# Designing a minibinder against NADH-quinone oxidoreductase

The target was NADH-quinone oxidoreductase from Novimethylophilus kurashikiensis, or possibly one domain of it: MPKGRGLNDSVKEQLLVPAPHPATPILNPSTGTHEFGRFPEINSRHVKFPAGPIVLRHGQHRGPNSGFGLVHIWKEHFPVHDSVDQASSHVIGFIQNILRPGSKIHYESELGRRANRPLVWRNREGTAILELREDTDGPVYSIVTAFRSRGPVGFQIGSL

The starting binder had 65 residues and three helices: MTEAEAKKELRKLLGVRQAMKEGVSSRDLAENGYKGITMREANRRIRRMLRRYLRLRRERLRREQ

The two are predicted to dock like this:
Amino acid sequence: MPKGRGLNDSVKEQLLVPAPHPATPILNPSTGTHEFGRFPEINSRHVKFPAGPIVLRHGQHRGPNSGFGLVHIWKEHFPVHDSVDQASSHVIGFIQNILRPGSKIHYESELGRRANRPLVWRNREGTAILELREDTDGPVYSIVTAFRSRGPVGFQIGSL
Amino acid sequence: MTEAEAKKELRKLLGVRQAMKEGVSSRDLAENGYKGITMREANRRIRRMLRRYLRLRRERLRREQ
């Protein structure tokens, strides 16, 4: 047949690995879902946070203290890993350890531009800083960054 | 546009389409430069950039003969 022998566009696209968009959610291998934890409803005198899932996004690293999500945590705090696959496993495990039930929820009142950013602290593990976002299915807490820490900052407002 | 630049842009577009398939909101896509993009438009941009990438790749391989 006089048909050209080039790959069709769908097959040719499969030869290239997508560069994930920063907002792409990361699958939690422990649950098979995008949930890494559950943030409770909090009603204190000065802060109110709706209940919602905690999620990790692929993210983006723009520089020191600038970025969010998996890539930012990797580049800022775990840069020894040579690949995103190797880093992902480690970062996910680290986050899972911080977000265990019973971990403490804190809020730092001096962060006016970060009013929607509670944090979770786990003794001997570290801190995860979250950002409240409104998603199609309701409120969601996106992980901005996470790092080892010896103690919490701000005021305790609840627990996971 | 170089072959490397075309490949990088193509990989980005493939990532945007994947994010759309996974339900990333229009608002989140807009924050990263893809405001209002539809699946049809994403596929159109991917096809155009794939053609450009493959053309540039063929030209490089010919020069390296």
């Amino acid at each position: 047949m006089p048909k050209g022998r080039g790959l069709n566009d769908s097959v040719k696209e499969q030869l290239l690995v997508p560069a994930p968009h920063p907002a792409t959610p990361i699958l939690n291998p422990s649950t098979g879902t995008h949930e890494f934890g559950r943030f409770p409803e909090i009603n204190s005198r000065h802060v109110k946070f709706p209940a919602g899932p905690i999620v990790l996004r692929h993210g983006q690293h723009r520089g020191p203290n600038s970025g969010f999500g998996l890539v930012h945590i990797w580049k800022e705090h775990f840069p020894v890993h040579d690949s995103v696959d190797q880093a992902s496993s480690h970062v996910i495990g680290f986050i899972q350890n911080i977000l265990r039930p019973g971990s403490k929820i804190h809020y730092e009142s001096e962060l006016g531009r970060r009013a929607n950013r509670p944090l979770v602290w786990r003794n001997r593990e570290g801190t995860a800083i979250l950002e409240l976002r409104e998603d199609t299915d309701g409120p969601v807490y996106s992980i901005v960054t996470a790092f080892r820490s010896r103690g919490p900052v701000g005021f305790q407002i609840g627990s996971l | 546009m170089t072959e490397a630049e075309a490949k990088k842009e193509l990989r980005k577009l493939l990532g945007v389409r994947q994010a759309m398939k996974e339900g990333v909101s229009s608002r989140d896509l807009a924050e990263n430069g893809y405001k209002g993009i539809t699946m049809r438009e994403a596929n159109r941009r991917i096809r155009r950039m794939l053609r450009r990438y493959l053309r540039l790749r063929r030209e490089r391989l010919r020069r390296e003969q």

The site followed the target's N-terminal helix into a proline-rich loop. Binder helices 1 and 3 lay against target Asp9 through Pro18, while helices 1 and 2 met target His21, and helix 2 reached Ala23 and Arg133. All structures and binding effects here were computed and would need confirming by experiment.

Each mutant was built on, and compared with, the best design so far, called the incumbent.

## 1. G15D

Benchmarked against the starting design, G15D ranked far lower for predicted binding. Gly15, in binder helix 1, had lain close to target Pro18, Ala19 and His21. The mutant had no reliable pose, suggesting little room there for a charged side chain.

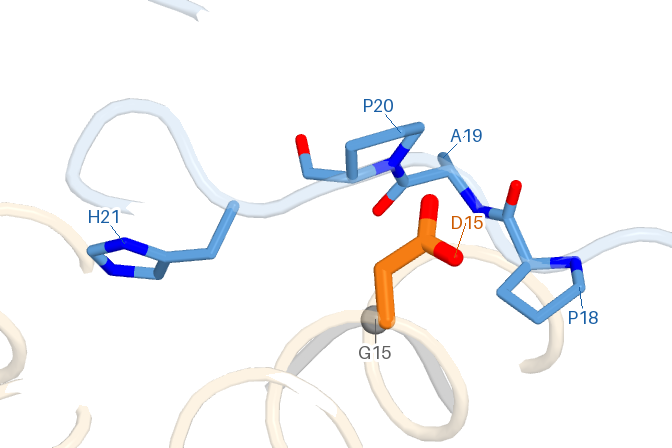
G15D overlaid on the earlier pose near target Pro18 through His21, with the old side chain gray, the new orange and the target blue. Throughout, dashed lines are the polar contacts of just the one model drawn; the text counts only contacts that most of the models share.

## 2. L10V/L14V

For L10V/L14V, the computed verdict was a loss. In helix 1, Leu10 had rested against target Leu16, whereas Val10 only grazed Leu15. Val14 kept the Pro18 contact and added Leu16, but binder Arg17 lost its salt bridge to Glu13. Valine's poor helix propensity may have contributed.

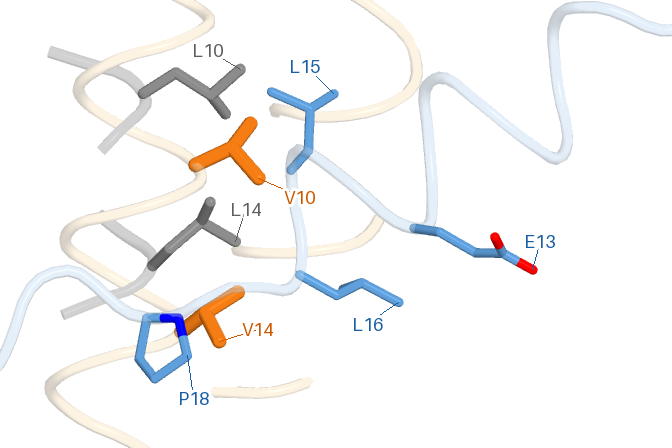
L10V/L14V beside target Glu13, Leu15, Leu16 and Pro18.

## 3. R47I

The R47I mutant was predicted to bind about as tightly as the incumbent. Neither side chain at this helix 3 position held a steady target contact. Binder Leu10 lost target Leu16 and binder Arg17 lost Glu13, without apparent cost.

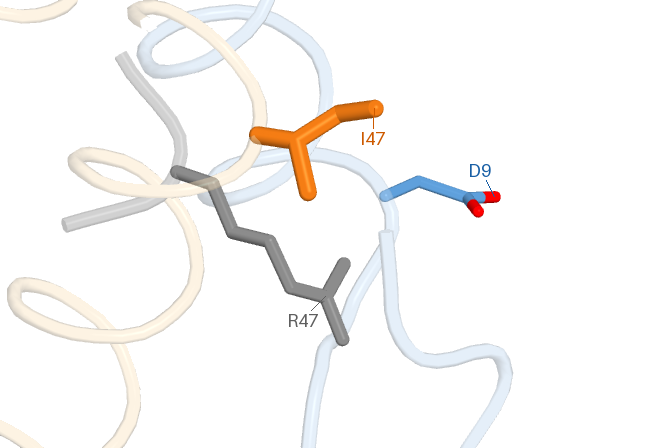
R47I near target Asp9.

## 4. E22S

Set against the incumbent, E22S ranked higher for predicted binding and was carried forward. Glu22, in helix 1, had only brushed target Thr24 and Pro25, whereas serine settled against Pro25. A small, uncharged side chain probably suited the proline ring better.

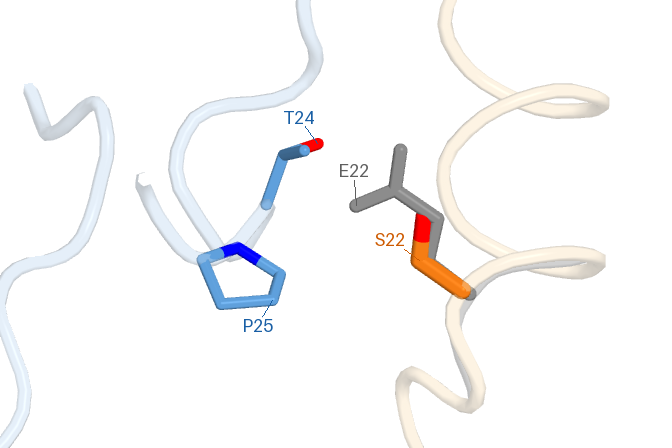
E22S beside target Thr24 and Pro25.

## 5. L29P/Y53K

The computed verdict on L29P/Y53K was a large loss, with no dependable pose. Binder Leu29 had leaned on target His21, and Tyr53 had skimmed Leu16. Proline could have disrupted helix 2, although its effect was not separated from the lysine's.

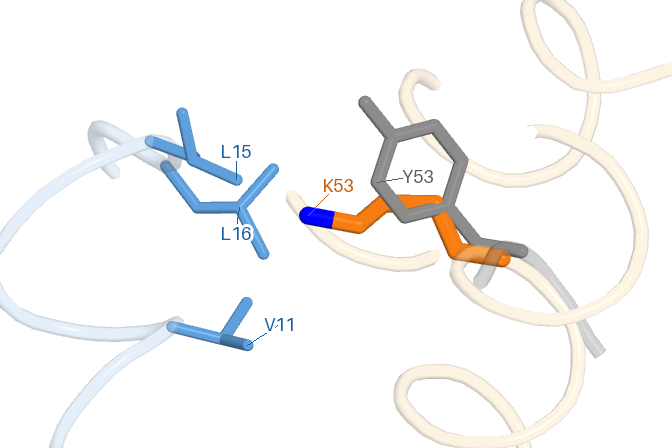
Y53K overlaid on the earlier pose near target Val11, Leu15 and Leu16.

## 6. Q18N/S25D/R27L

The Q18N/S25D/R27L mutant was expected to bind far less tightly. Position 18 stayed marginal to target Pro18. In the binder's loop, Asp25 gained hydrogen bonds to Thr136 but sat near the like-charged Asp135. Leu27 gave up the arginine's hydrogen bond to the Glu134 backbone, and binder Asn32 lost Pro22. The new bonds evidently did not compensate.

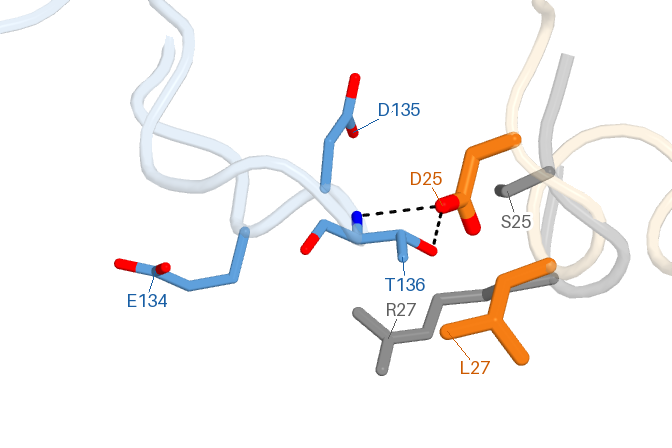
S25D and R27L beside target Glu134, Asp135 and Thr136.

## 7. R11M/E31Q/Y34R

Benchmarked against the incumbent, R11M/E31Q/Y34R ranked far lower for predicted binding. Met11 kept the main-chain hydrogen bond with target Ala19 but could not donate the arginine's bond to the Val17 backbone. Gln31 lost a salt bridge to Arg133, and Arg34 lost the tyrosine's slight touch on His21. Helix 2 also shed contacts along target His21 through Ala23, so several causes were plausible.

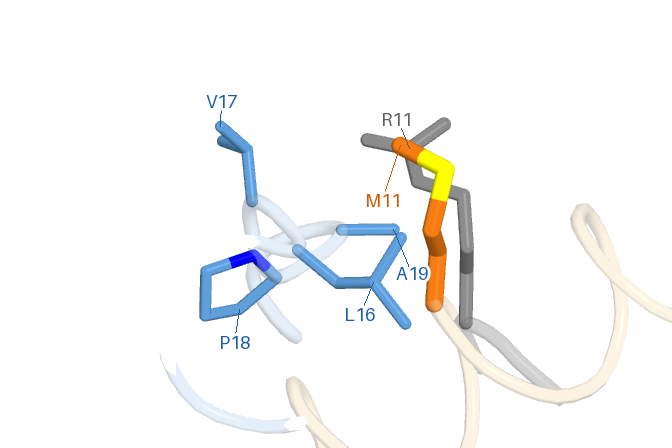
R11M beside target Leu16 through Ala19.

## 8. R11W/L14Y/S22Q

R11W/L14Y/S22Q came out as a large predicted loss, without a credible pose. The replacements altered three helix 1 contacts: Arg11 with the target backbone, Leu14 with Leu16 and Pro18, and Ser22 with Pro25. Bulkier side chains may have crowded this face.

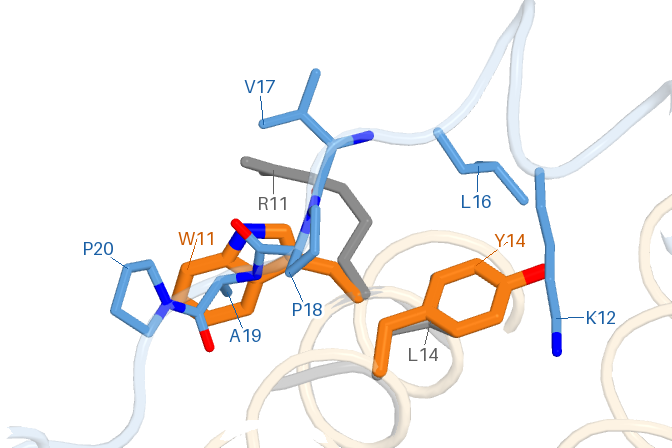
R11W and L14Y overlaid on the earlier pose near target Lys12 and Leu16 through Pro20.

## 9. K7R

The K7R complex was modelled as about as tight as the incumbent's, which stayed in place. Both residues lay against target Leu16 from helix 1, presumably through their similar aliphatic stems.

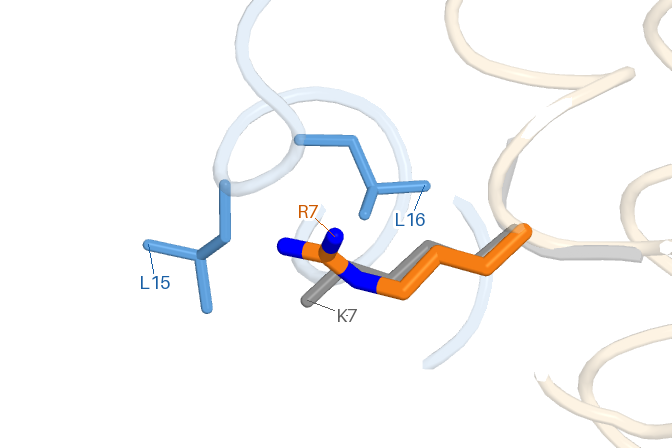
K7R beside target Leu15 and Leu16.

## 10. L10D/L14M/D28N

L10D/L14M/D28N ranked far below the incumbent for predicted binding, and no placement was trustworthy. Binder Leu10 and Leu14 had covered target Leu16, and Asp28 had paired with Arg133. Putting an acid beside a hydrophobic patch and neutralizing a salt bridge could each have hurt.

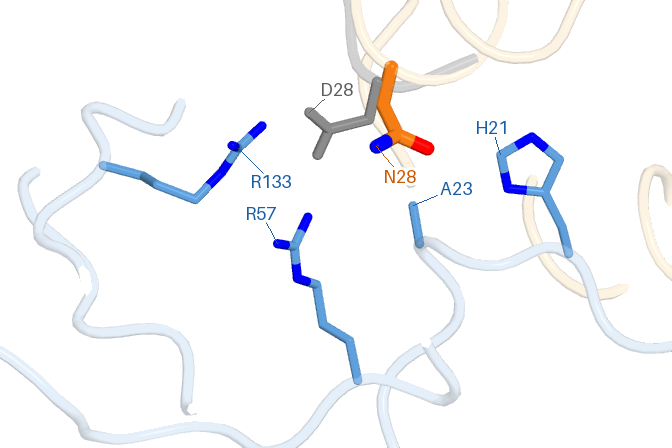
D28N overlaid on the earlier pose near target His21, Ala23, Arg57 and Arg133.

## 11. N32R/L50Y

For N32R/L50Y, the computed verdict was a loss. Tyr50, in helix 3, engaged target Leu16 more fully than leucine had. Arg32, in helix 2, kept His21 but lost Pro22 and approached target Arg62, where repulsion may have outweighed the added packing.

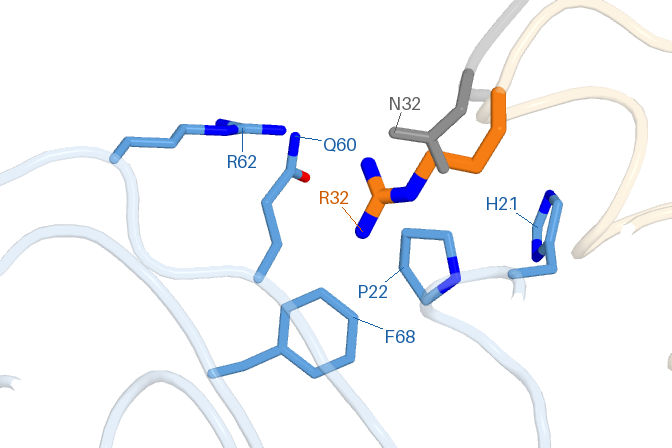
N32R among target His21, Pro22, Gln60, Arg62 and Phe68.

## 12. S26A/D28E/N32F

The S26A/D28E/N32F mutant was predicted to bind more tightly and became the incumbent. Within helix 2, position 26 remained out of contact. The longer Glu28 bridged target Arg57 as well as Arg133, despite nearing Asp135. Phe32 retained His21 and Pro22 and added Phe68, a natural partner for an aromatic ring. Binder Ser25 also gained a hydrogen bond to Asp135. No single replacement could be credited.

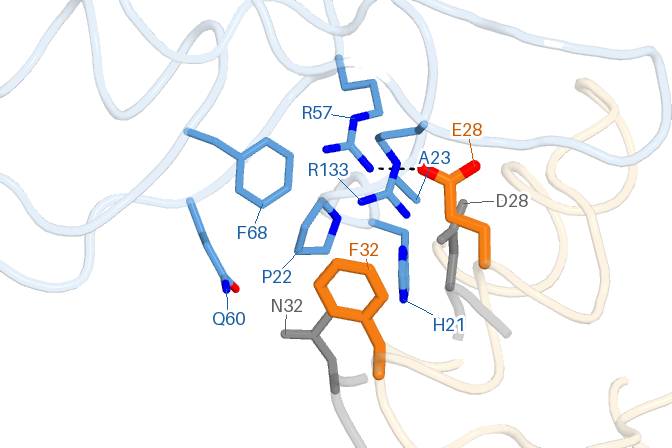
D28E and N32F among target His21 through Ala23, Arg57, Gln60, Phe68 and Arg133.

## 13. Q18Y/F32I

Against the new incumbent, Q18Y/F32I ranked far lower for predicted binding and yielded no reliable pose. Binder Gln18 had rested on target Pro18, and Phe32 on His21, Pro22 and Phe68. Tyrosine may have been too bulky, or branched isoleucine a poor substitute for the flat ring.

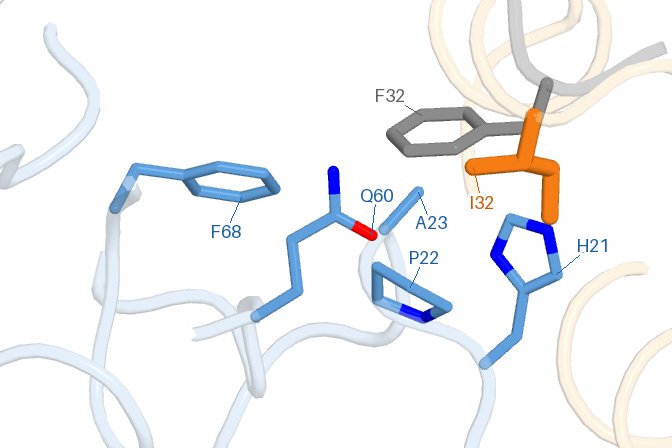
F32I overlaid on the earlier pose near target His21 through Ala23, Gln60 and Phe68.

## 14. R11Q

The computed verdict on R11Q was neutral, and arginine was retained. Glutamine gave up some packing on target Ala19 but preserved both hydrogen bonds, to the backbones of Val17 and Ala19. Hydrogen bonding therefore seemed to matter more here than positive charge.

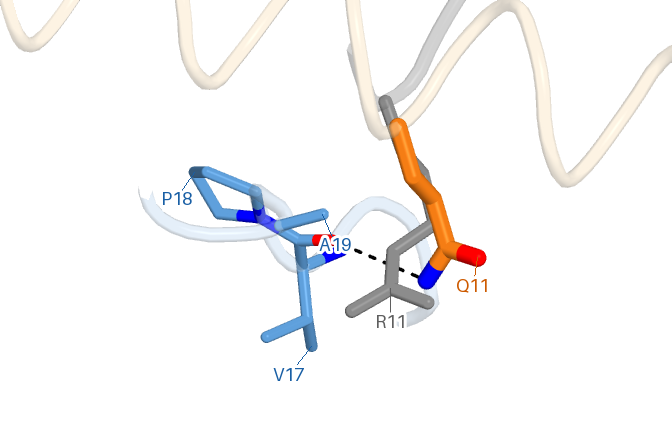
R11Q beside target Val17, Pro18 and Ala19.

## 15. R11L/A19H

The R11L/A19H mutant was expected to bind far less tightly, and its pose was unresolved. Leucine offered no side-chain donor for the target's Val17 backbone. Histidine added bulk where binder Ala19 had fitted against target His21. Either could have been responsible.

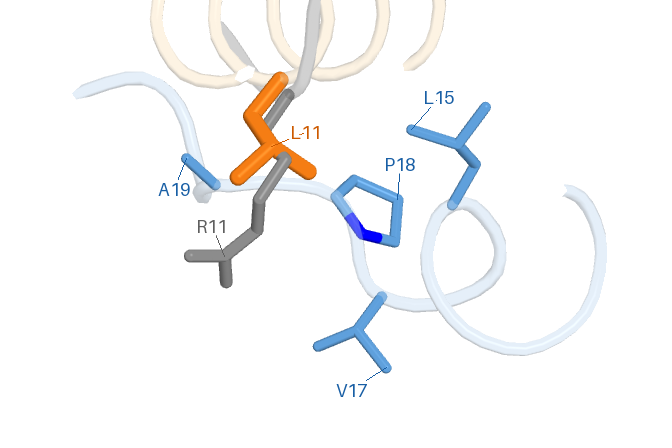
R11L overlaid on the earlier pose near target Leu15 and Val17 through Ala19.

## 16. R58L

Benchmarked against the incumbent, R58L ranked about equally for predicted binding and was not kept. Neither residue, late in helix 3, made a lasting target contact.

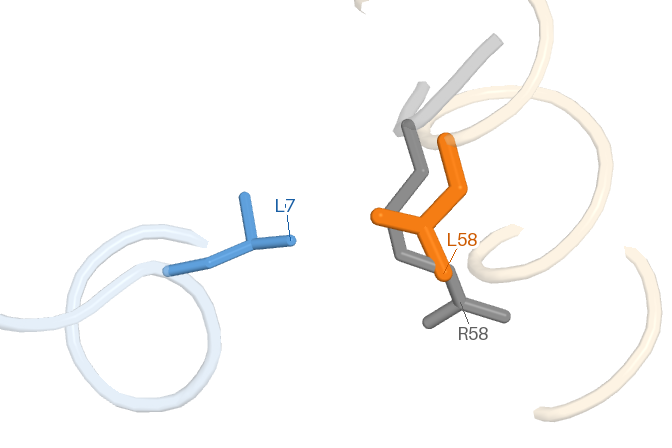
R58L with target Leu7.

## 17. L10A/K21E

L10A/K21E came out as a predicted gain and was carried forward. In helix 1, Lys21 had lacked a steady partner, whereas Glu21 formed a salt bridge with target Arg5. Ala10 gave up leucine's packing on Leu15 and only grazed Leu16, but binder Arg11 picked up Leu16, and Leu14 and Leu50 picked up Glu13. The new charge pair, the repacking or both may have helped.

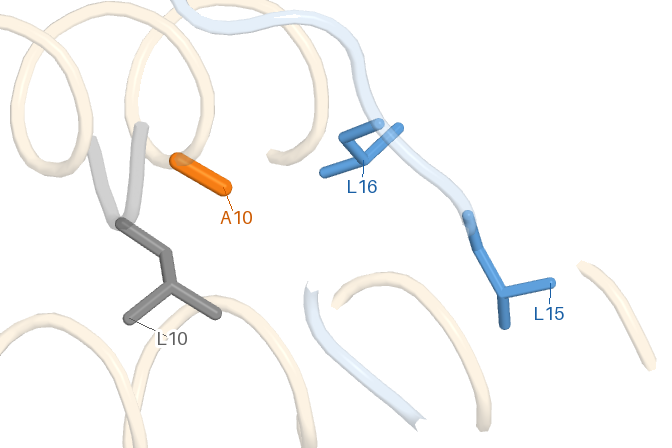
L10A beside target Leu15 and Leu16.

## 18. V16T/N43K

The V16T/N43K mutant was predicted to bind far less tightly, in a different pose. Binder position 16 still just touched target His21. Asn43, in helix 3, had brushed target Lys3, Gly4 and Arg5, whereas lysine made no steady contact. Repulsion from that basic stretch was possible, but these light contacts did not fully explain the loss.

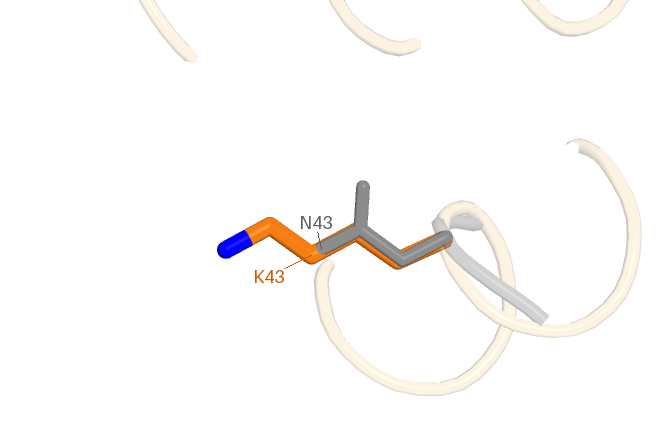
N43K with the old binder overlaid on the new pose, and no target residue close enough to draw.

## The final design

The best design was mutant 17, which combined L10A/K21E/E22S/S26A/D28E/N32F: MTEAEAKKEARKLLGVRQAMESGVSARELAEFGYKGITMREANRRIRRMLRRYLRLRRERLRREQ

It ranked far above the start for predicted binding, with a confidently modelled interface.

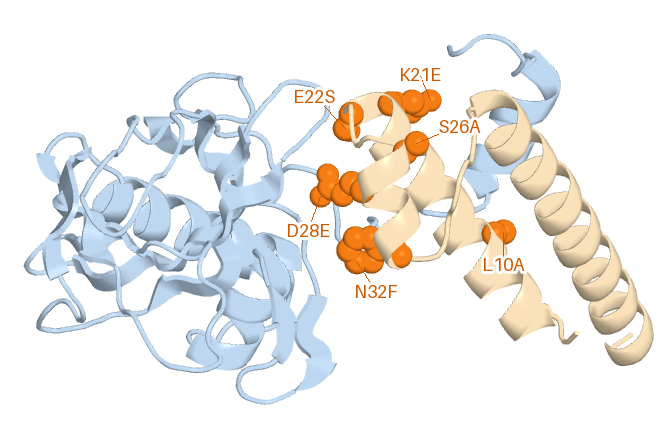
The final complex, with the target pale blue, the binder pale orange and side chains that differ from the start as orange spheres.

## What this target wants

The predictions favored nonpolar packing along the target's helix and loop. Binder Lys7, Arg11, Leu50 and Tyr53 surrounded target Leu16, Leu14 and Gln18 met Pro18, and Ala19 and Leu29 met His21. Position 11 appeared to need a donor for the Val17 backbone, either arginine or glutamine. Small residues suited positions 15 and 22, and the best design placed an aromatic ring at 32 against target His21, Pro22, Ala23 and Phe68.

Around this core, the models favored acids facing target arginines: Glu21 for Arg5, Glu28 for Arg57 and Arg133, and Glu31 for Arg133. Binder Ser25 and Arg27 hydrogen-bonded to Asp135 and the Glu134 backbone. Binder Arg17 and Arg47 paired with Glu13 and Asp9, although Arg47 had been dispensable in the starting design.

The clearest thing to avoid was aspartate at 15. The other warnings came from combined replacements and were less certain: extra bulk on the contact face of helix 1, an acid at 10, proline in helix 2, and positive charge at 32 or 43, near basic target residues.